The binder covered a mostly helical patch on a bacterial integron gene cassette protein, where exposed hydrophobic side chains lay among charged ones. A minibinder of 76 residues, it met this surface mainly with its β-strands. All structures and binding effects described here were computed, so they are plausible estimates rather than measurements.

Target sequence: MDQTLSLKSDFFRYGIEMGILDFNEAISWADSVIQESPEPSGEIIDLALSRPRGRNGVLEALAAIPGERSPQAAGKLLLAVLGHRLSAGWELKVISRQSLDVAWVTLQPEEIRLELDRINDGIYLAESGTYGTIEECTRELRDALSIYGGVSET

Starting binder sequence: MLKLKAGPGPVIEYKSDKQIAFVFLFTDEDGDRYEAAYYAKKDGDEWVISDNKAAYNFNTGESVLVEVRIEQSDLD

Co-folded model of the target and the binder:
Amino acid sequence: MDQTLSLKSDFFRYGIEMGILDFNEAISWADSVIQESPEPSGEIIDLALSRPRGRNGVLEALAAIPGERSPQAAGKLLLAVLGHRLSAGWELKVISRQSLDVAWVTLQPEEIRLELDRINDGIYLAESGTYGTIEECTRELRDALSIYGGVSET
Amino acid sequence: MLKLKAGPGPVIEYKSDKQIAFVFLFTDEDGDRYEAAYYAKKDGDEWVISDNKAAYNFNTGESVLVEVRIEQSDLD
């Protein structure tokens, strides 16, 4: 469906721009769409062929995919990626910073942005020994990303 | 500008009666690996082949300008 392709376009565009996703992941996605579609669109084919144009070329090809822009929905998908990475042992400070950036850039509700900001600040306090622990900050961030991330059907 | 030697033949990414999309994968003298992409589309009754002047270097993550010329029927 067109909405699904445009959502994936937004997901990859934001993720690549913020350094969360590798642009080669968008090319792999385009390849899978071609394999699954009897008549893939020219925009998807152009994306699959965009690697020689580099990162900016991939971003341009993603932007050409038609459909409604869905920044908040794309942001939720990125928060889910970050939640999985945190659970897989990725560095807390990096995931916290990326989560905050995603929330601001993809226009998540202010409550979410403020919570992620408080968690990010709390990590510095825990590292300095001033207040809290890294284990507590990790749990708080994991819980927040679990709540706010992903495509919600609820 | 880097002059690149052709490697293995093209990989067909997509083929139909209206368009063909494919890539060349090749290596330079230093062992760096590259990808250049081409496609041909029908414009009326004729096939029009894109001239790609860029290749992606997998070793550096950068695109470079190359002189790659498609022979008129490199399409298989």
């Amino acid at each position: 469906m067109d909405q699904t392709l445009s959502l994936k376009s937004d997901f990859f565009r934001y993720g690549i721009e913020m350094g969360i996703l590798d642009f080669n992941e968008a090319i792999s996605w385009a390849d899978s769409v071609i394999q699954e579609s009897p008549e893939p669109s020219g925009e998807i084919i152009d994306l699959a062929l965009s690697r020689p144009r580099g990162r900016n070329g991939v971003l341009e090809a993603l932007a050409a995919i038609p459909g409604e822009r869905s920044p908040q929905a794309a942001g939720k998908l990125l928060l889910a990626v970050l939640g999985h990475r945190l659970s897989a042992g990725w560095e807390l400070k990096v995931i916290s910073r990326q989560s905050l950036d995603v929330a601001w850039v993809t226009l998540q509700p202010e409550e979410i942005r403020l919570e992620l900001d408080r968690i990010n600040d709390g990590i510095y306090l825990a590292e300095s020994g001033t207040y809290g622990t890294i284990e507590e900050c990790t749990r708080e961030l994991r819980d927040a990303l679990s709540i706010y991330g992903g495509v919600s059907e609820t | 500008m880097l002059k690149l030697k052709a490697g293995p033949g093209p990989v067909i990414e997509y083929k139909s009666d209206k368009q063909i999309a494919f890539v060349f994968l090749f290596t330079d003298e230093d062992g760096d690996r590259y990808e250049a992409a081409y496609y041909a589309k029908k414009d009326g009754d004729e096939w029009v082949i894109s001239d790609n002047k860029a290749a992606y270097n997998f070793n550096t993550g950068e695109s470079v300008l190359v002189e790659v010329r498609i022979e008129q029927s490199d399409l298989d």

Each design was made by mutating the parent sequence, meaning the best binder up to that point.

The first design carried Y56Q, in strand 5, and was predicted to associate with the target less readily than the starting sequence. The tyrosine had rested against the target's F23, R51 and P52. With glutamine, no reliable binding arrangement emerged, perhaps because a flexible amide could not replace the broad face of a ring.

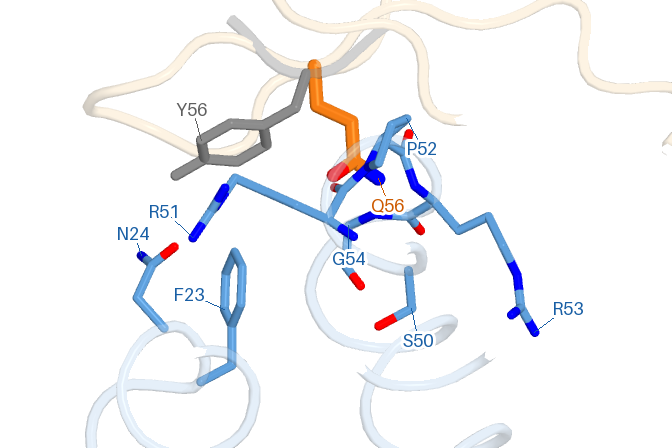
Y56Q overlaid on the parent's pose near target F23, R51 and P52, with the old side chain gray, the new one orange and target residues blue. Dashes in these pictures mark polar contacts in a single prediction; only those that persist from model to model count as bonds in the text.

Next to the parent sequence, the A55I variant was expected to bind worse. This strand 5 alanine had only grazed the target's P52, and with isoleucine the binder's placement became uncertain. So slight a contact did not explain the loss.

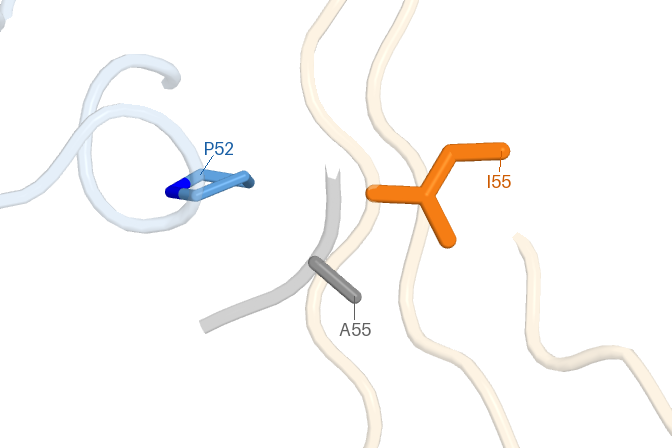
A55I beside target P52.

Following A54L, also in strand 5, the target was predicted to be bound better. Alanine had scarcely reached the target's P52, whereas leucine settled against it, probably burying more of the nonpolar proline ring. A54L joined the parent sequence.

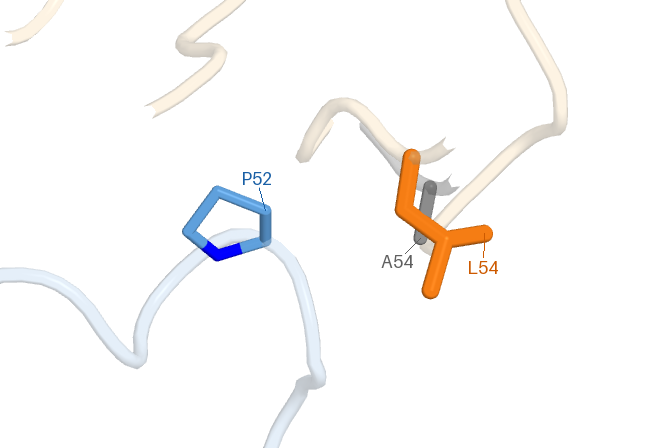
A54L beside target P52.

Much weaker binding was computed for F58Q. From a binder loop, the phenylalanine had leaned on the target's R51, and the glutamine variant had no dependable pose. Aromatic rings pack well along arginine side chains, which may be why a polar replacement served so poorly.

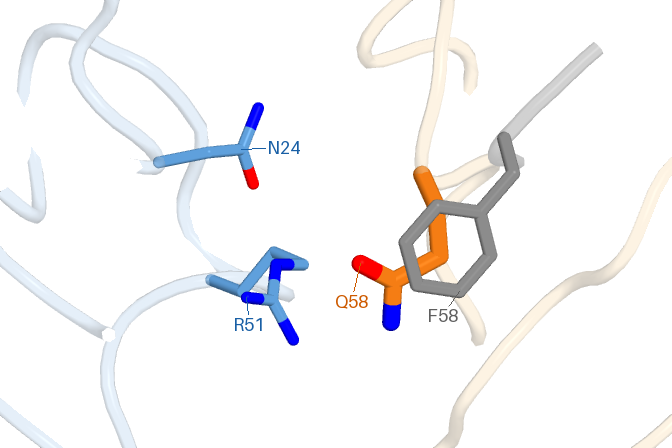
F58Q overlaid on the parent's pose near target N24 and R51.

Bearing E35Y, A55M and F58D, the binder was predicted to bind far less strongly. Its E35, in strand 3, had formed a salt bridge with the target's R51, the arginine that binder F58 also covered, while A55 hardly touched the target. The variant could not be placed with confidence. Removing two partners of the arginine was a likely cause, although the mutations' effects could not be separated.

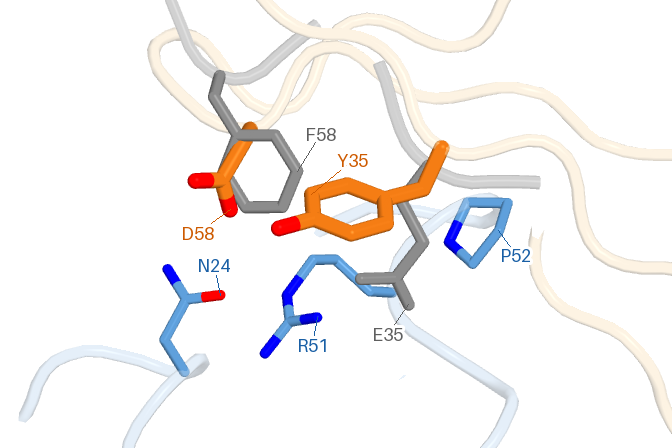
E35Y and F58D overlaid on the parent's pose near target N24, R51 and P52.

The E13K change, in strand 1, seemed to help predicted binding greatly. Glutamate had touched the target's L49 but held its negative charge close to the target's D31. Lysine formed a salt bridge with that aspartate, lay against target A48 and hydrogen-bonded to its backbone. Turning repulsion into attraction apparently outweighed both the lysine's proximity to the positive target R51 and the loss of a hydrogen bond from binder Y39 to the backbone of target D46. E13K was carried forward alongside A54L.

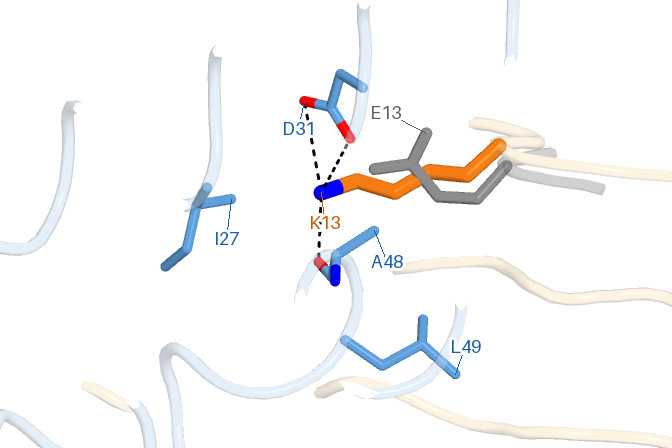
E13K among target I27, D31, A48 and L49.

A design combining Y14I, L54I and Y56F was modelled as associating less readily than the parent sequence. In strand 1, Y14 had spanned the target's I34, P40 and I45, and isoleucine no longer reached the last of these. Binder I54 still met target P52, while F56 kept target F23 and R51 and added G54. Reduced coverage at position 14 was a plausible cause, but the other two mutations may have contributed.

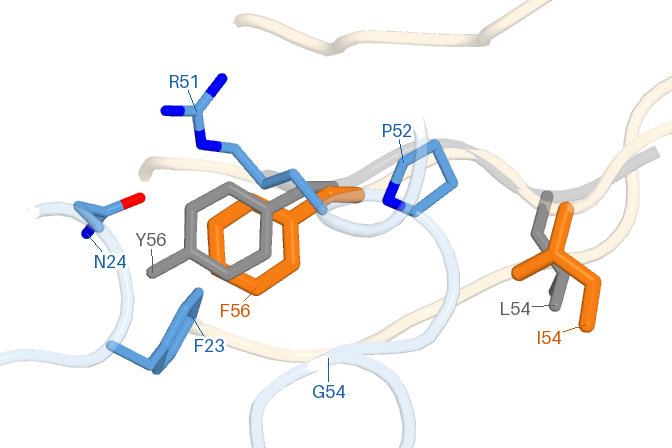
Y56F and L54I near target F23, R51, P52 and G54.

Compared with the parent sequence, the variant with A21N, E35D and S63E was expected to bind far worse. A21, in strand 2, had sat against target L49, E35 had paired with target R51, and S63, in strand 6, had hydrogen-bonded to the backbone of target P52. No trustworthy pose remained. Aspartate kept the charge of glutamate but may have lacked the reach, and asparagine brought a polar group to a hydrophobic contact, though no single mutation could be blamed.

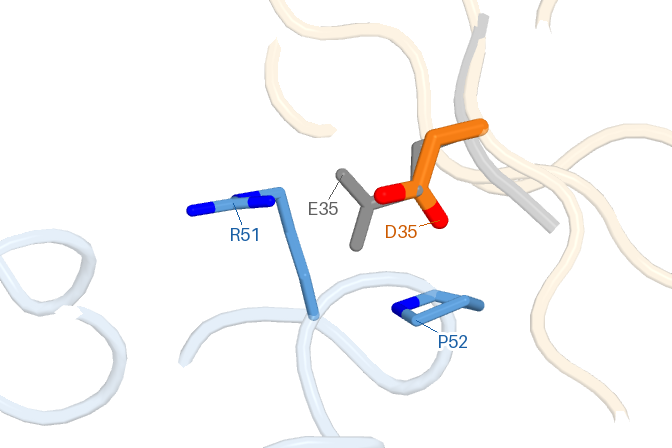
E35D overlaid on the parent's pose near target R51 and P52.

After L4A, the target was predicted to be bound about as well as before. Neither leucine nor alanine made lasting contact with the target from this loop position, consistent with the neutral result. The parent sequence stayed as it was.

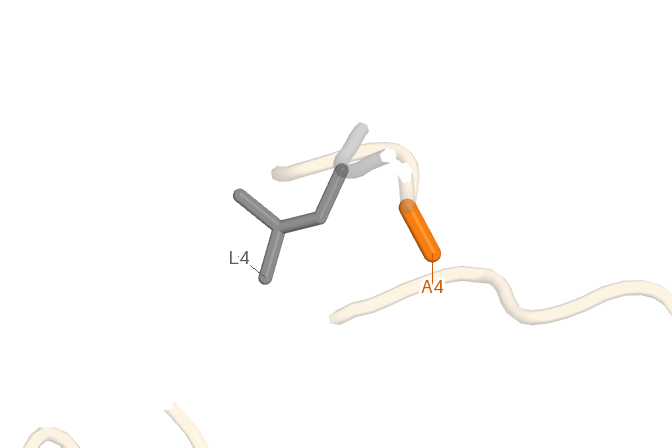
L4A, with no target residue close enough to be drawn.

For Y56D, the computed binding was much weaker. The ring that had lain against target F23 and R51 was gone, and the binder had no clear placement. Although aspartate can pair with arginine, this result and Y56Q together suggested that the position depended on a large packing surface.

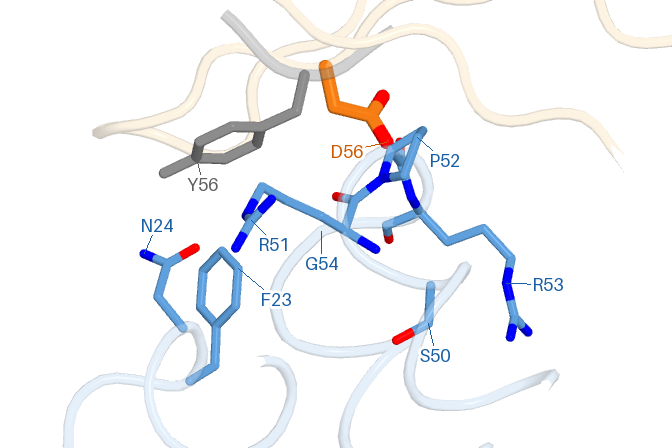
Y56D overlaid on the parent's pose near target F23, R51 and P52.

With A21Y, F22S and E35K, the binder was expected to hold the target far less strongly. Its A21 had contacted target L49, which its F22 only brushed, and its E35 had bridged to target R51. The variant yielded no convincing complex. Lysine may have repelled the arginine, tyrosine may have crowded the leucine, and serine may have unsettled the binder's fold, but these possibilities were not tested apart.

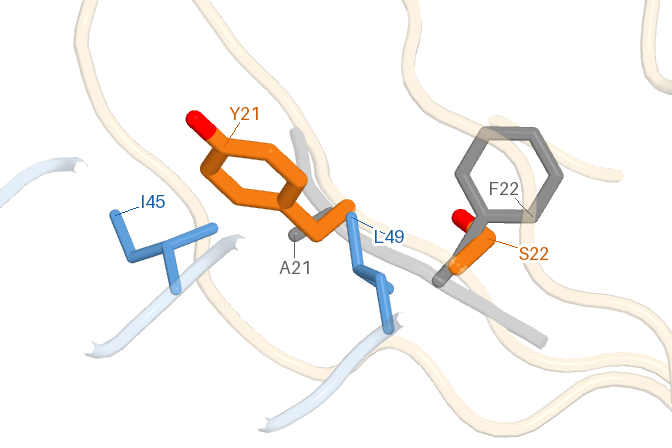
A21Y and F22S overlaid on the parent's pose near target I45 and L49.

The single mutation E35V appeared to hurt predicted binding severely. Short, uncharged valine could not reproduce the glutamate's salt bridge with target R51, and the pose became unreliable. With position 35 now changed alone, there was better reason to think that this charge pair anchored the interface.

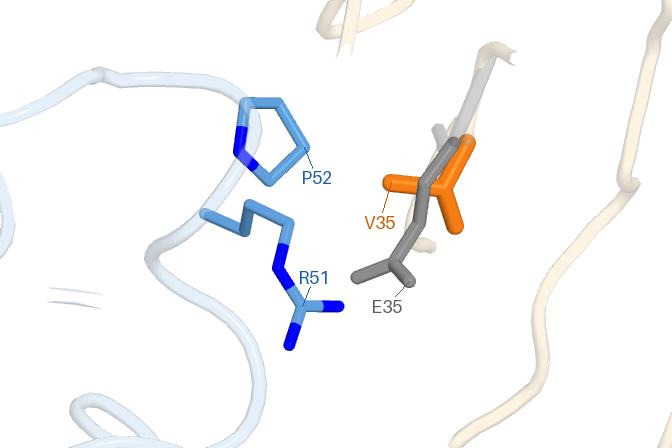
E35V overlaid on the parent's pose near target R51 and P52.

The Y39V design, altered in strand 3, was predicted to associate about as readily as the parent sequence. Tyrosine had pressed on target L49, whereas valine hardly reached it, so the aromatic ring seemed to offer little net benefit here. The mutation was not kept.

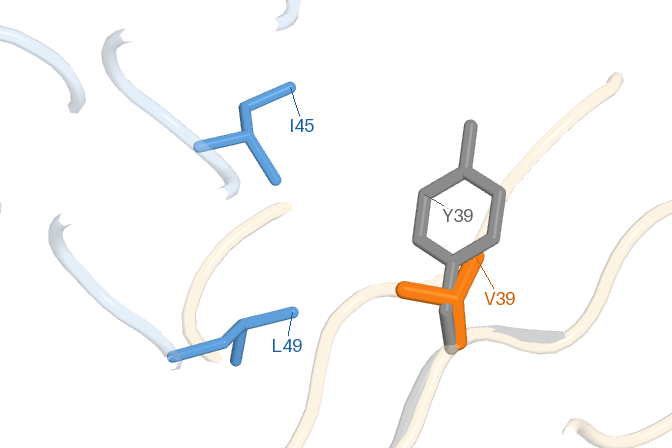
Y39V near target I45 and L49.

Set against the parent sequence, the Y14R variant was modelled as binding about equally well. Arginine preserved the contacts with target I34, P40 and I45, presumably through its long hydrocarbon stem, and hydrogen-bonded to the backbone of target P38. Elsewhere, binder Y39 gained a hydrogen bond to target D46, while binder K13 lost its hold on target A48 and was no longer close to target R51. These gains and losses may have cancelled, and Y14 was retained.

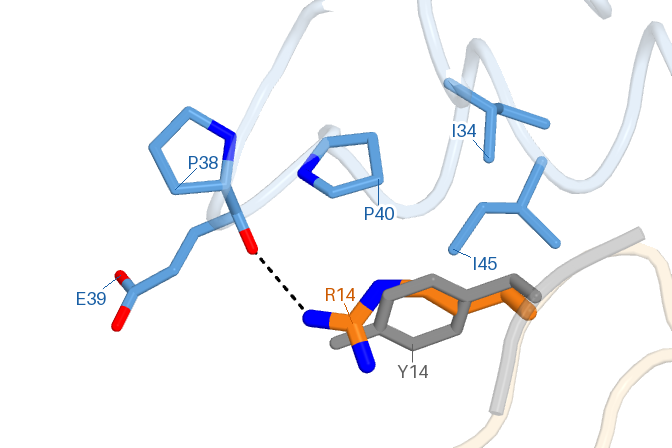
Y14R among target I34, P38, P40 and I45.

Following K13H, the target was expected to be bound far worse. Histidine made a hydrogen bond to target D31, but the salt bridge and the contacts with target A48 disappeared. Being shorter and mostly uncharged at neutral pH, it probably supplied neither the reach nor the attraction of lysine.

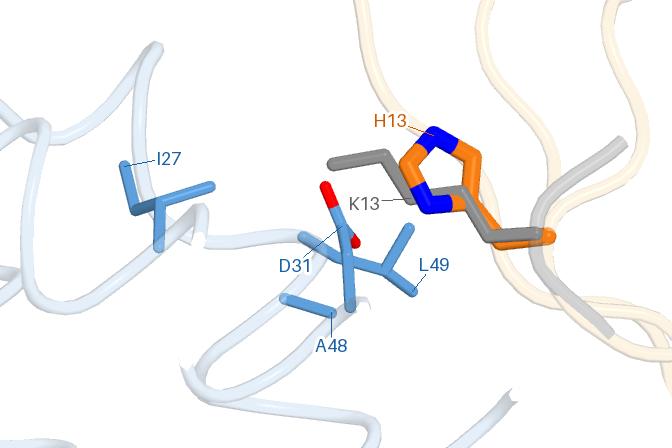
K13H among target I27, D31, A48 and L49.

Tighter binding was computed for the combination of L4A, F24V and Y39L. Binder positions 4 and 24, the latter in strand 2, had no persistent target contact before or after. Leucine at 39 lay against target L49, as tyrosine had. It may have fitted that aliphatic neighbour better than either a bulky ring or a short valine, but the contacts did not explain the gain, and an indirect effect of F24V remained possible. L4A had been neutral alone. All three mutations entered the parent sequence.

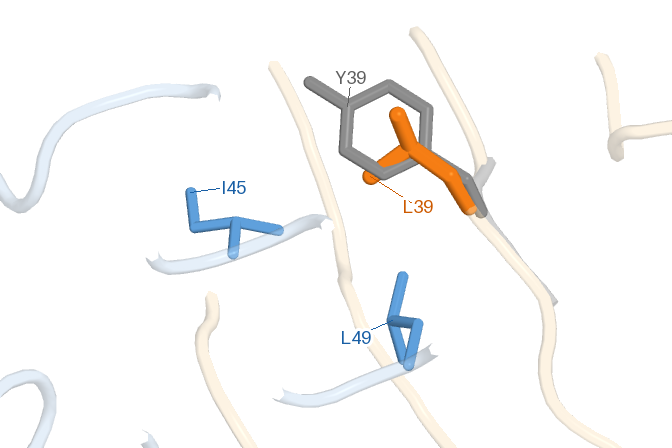
Y39L near target I45 and L49.

Carrying Y14N, L39Y and Y56N, the binder was predicted to bind much less strongly. Its Y14 had covered target I34, P40 and I45 and bonded to the backbone of target P38, its L39 had met target L49, and its Y56 had covered target F23 and R51. No pose could be assigned confidently. Since earlier parents had tolerated Y39, replacing two rings with small amides was the likelier cause.

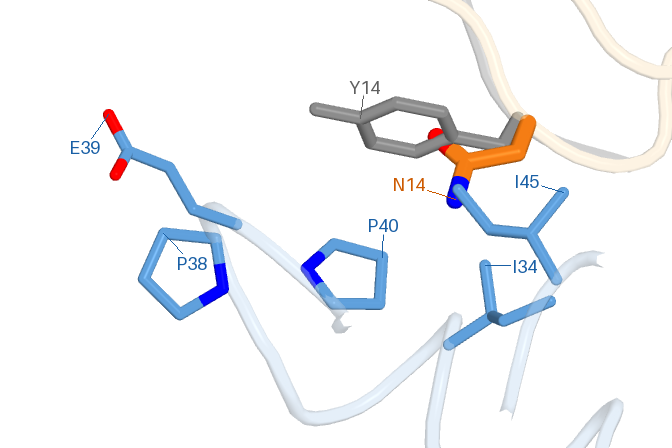
Y14N overlaid on the parent's pose near target I34, P38, P40 and I45.

Together, K13H, A37V and Y56D seemed to do great harm to modelled binding. They removed the lysine paired with target D31, enlarged a strand 3 alanine tucked against target L49 and P52, and took away the ring on target F23 and R51. The resulting complex was uncertain. K13H and Y56D had each been very damaging alone, so little could be inferred about A37V.

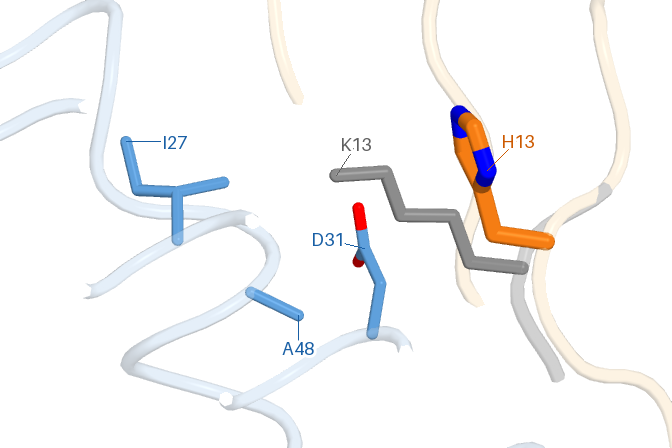
K13H overlaid on the parent's pose near target I27, D31 and A48.

The design with F22Y, A36L and A55T was predicted to associate less readily than the parent sequence. Before and after, binder position 22 only skimmed target L49, and positions 36 and 55 only skimmed target P52. Binder S63 even gained a hydrogen bond to the backbone of target G54, so the contacts left the decline unexplained.

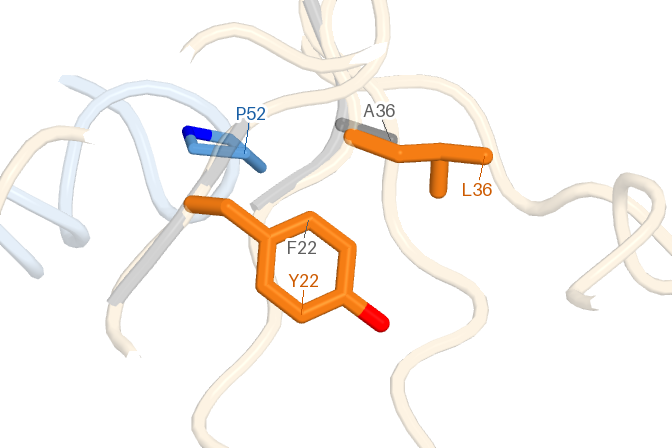
F22Y and A36L with target P52.

The best design overall therefore carried L4A, E13K, F24V, Y39L and A54L. It had a confidently modelled interface and was predicted to bind far better than the starting sequence.

Final binder sequence: MLKAKAGPGPVIKYKSDKQIAFVVLFTDEDGDRYEAAYLAKKDGDEWVISDNKLAYNFNTGESVLVEVRIEQSDLD

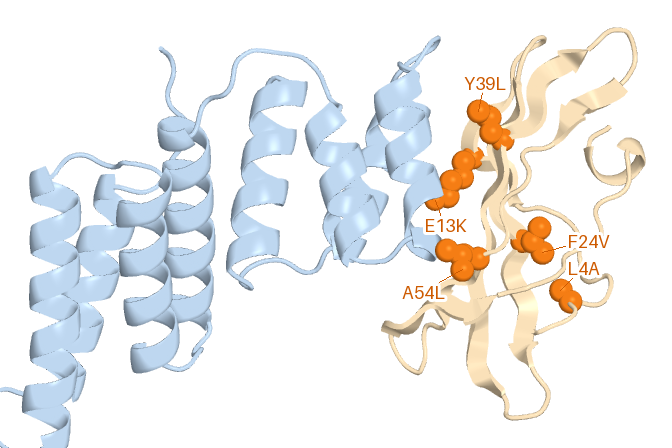
The whole final complex, with the target pale blue, the binder pale orange and side chains that differ from the start shown as orange spheres.

Against this target, the predictions favored two complementary charges: binder K13 facing target D31, and binder E35 facing target R51. They also favored aromatic rings at binder positions 56 and 58 around that arginine, and leucine at 54 against target P52. Position 14 accepted tyrosine or arginine, both long enough to span target I34, P40 and I45. Position 39, beside target L49, was more permissive, with leucine present in the best combination. The binder's small A21 and A37 and its hydrogen-bonding S63 completed the interface, although none was varied alone.

The predictions disfavored glutamate or histidine at binder position 13, loss of the glutamate at 35, polar replacements for the rings at 56 and 58, and isoleucine at 55. They leaned toward a binder that laid well-fitting nonpolar surfaces over the target's hydrophobic patches and met its D31 and R51 with long side chains of opposite charge.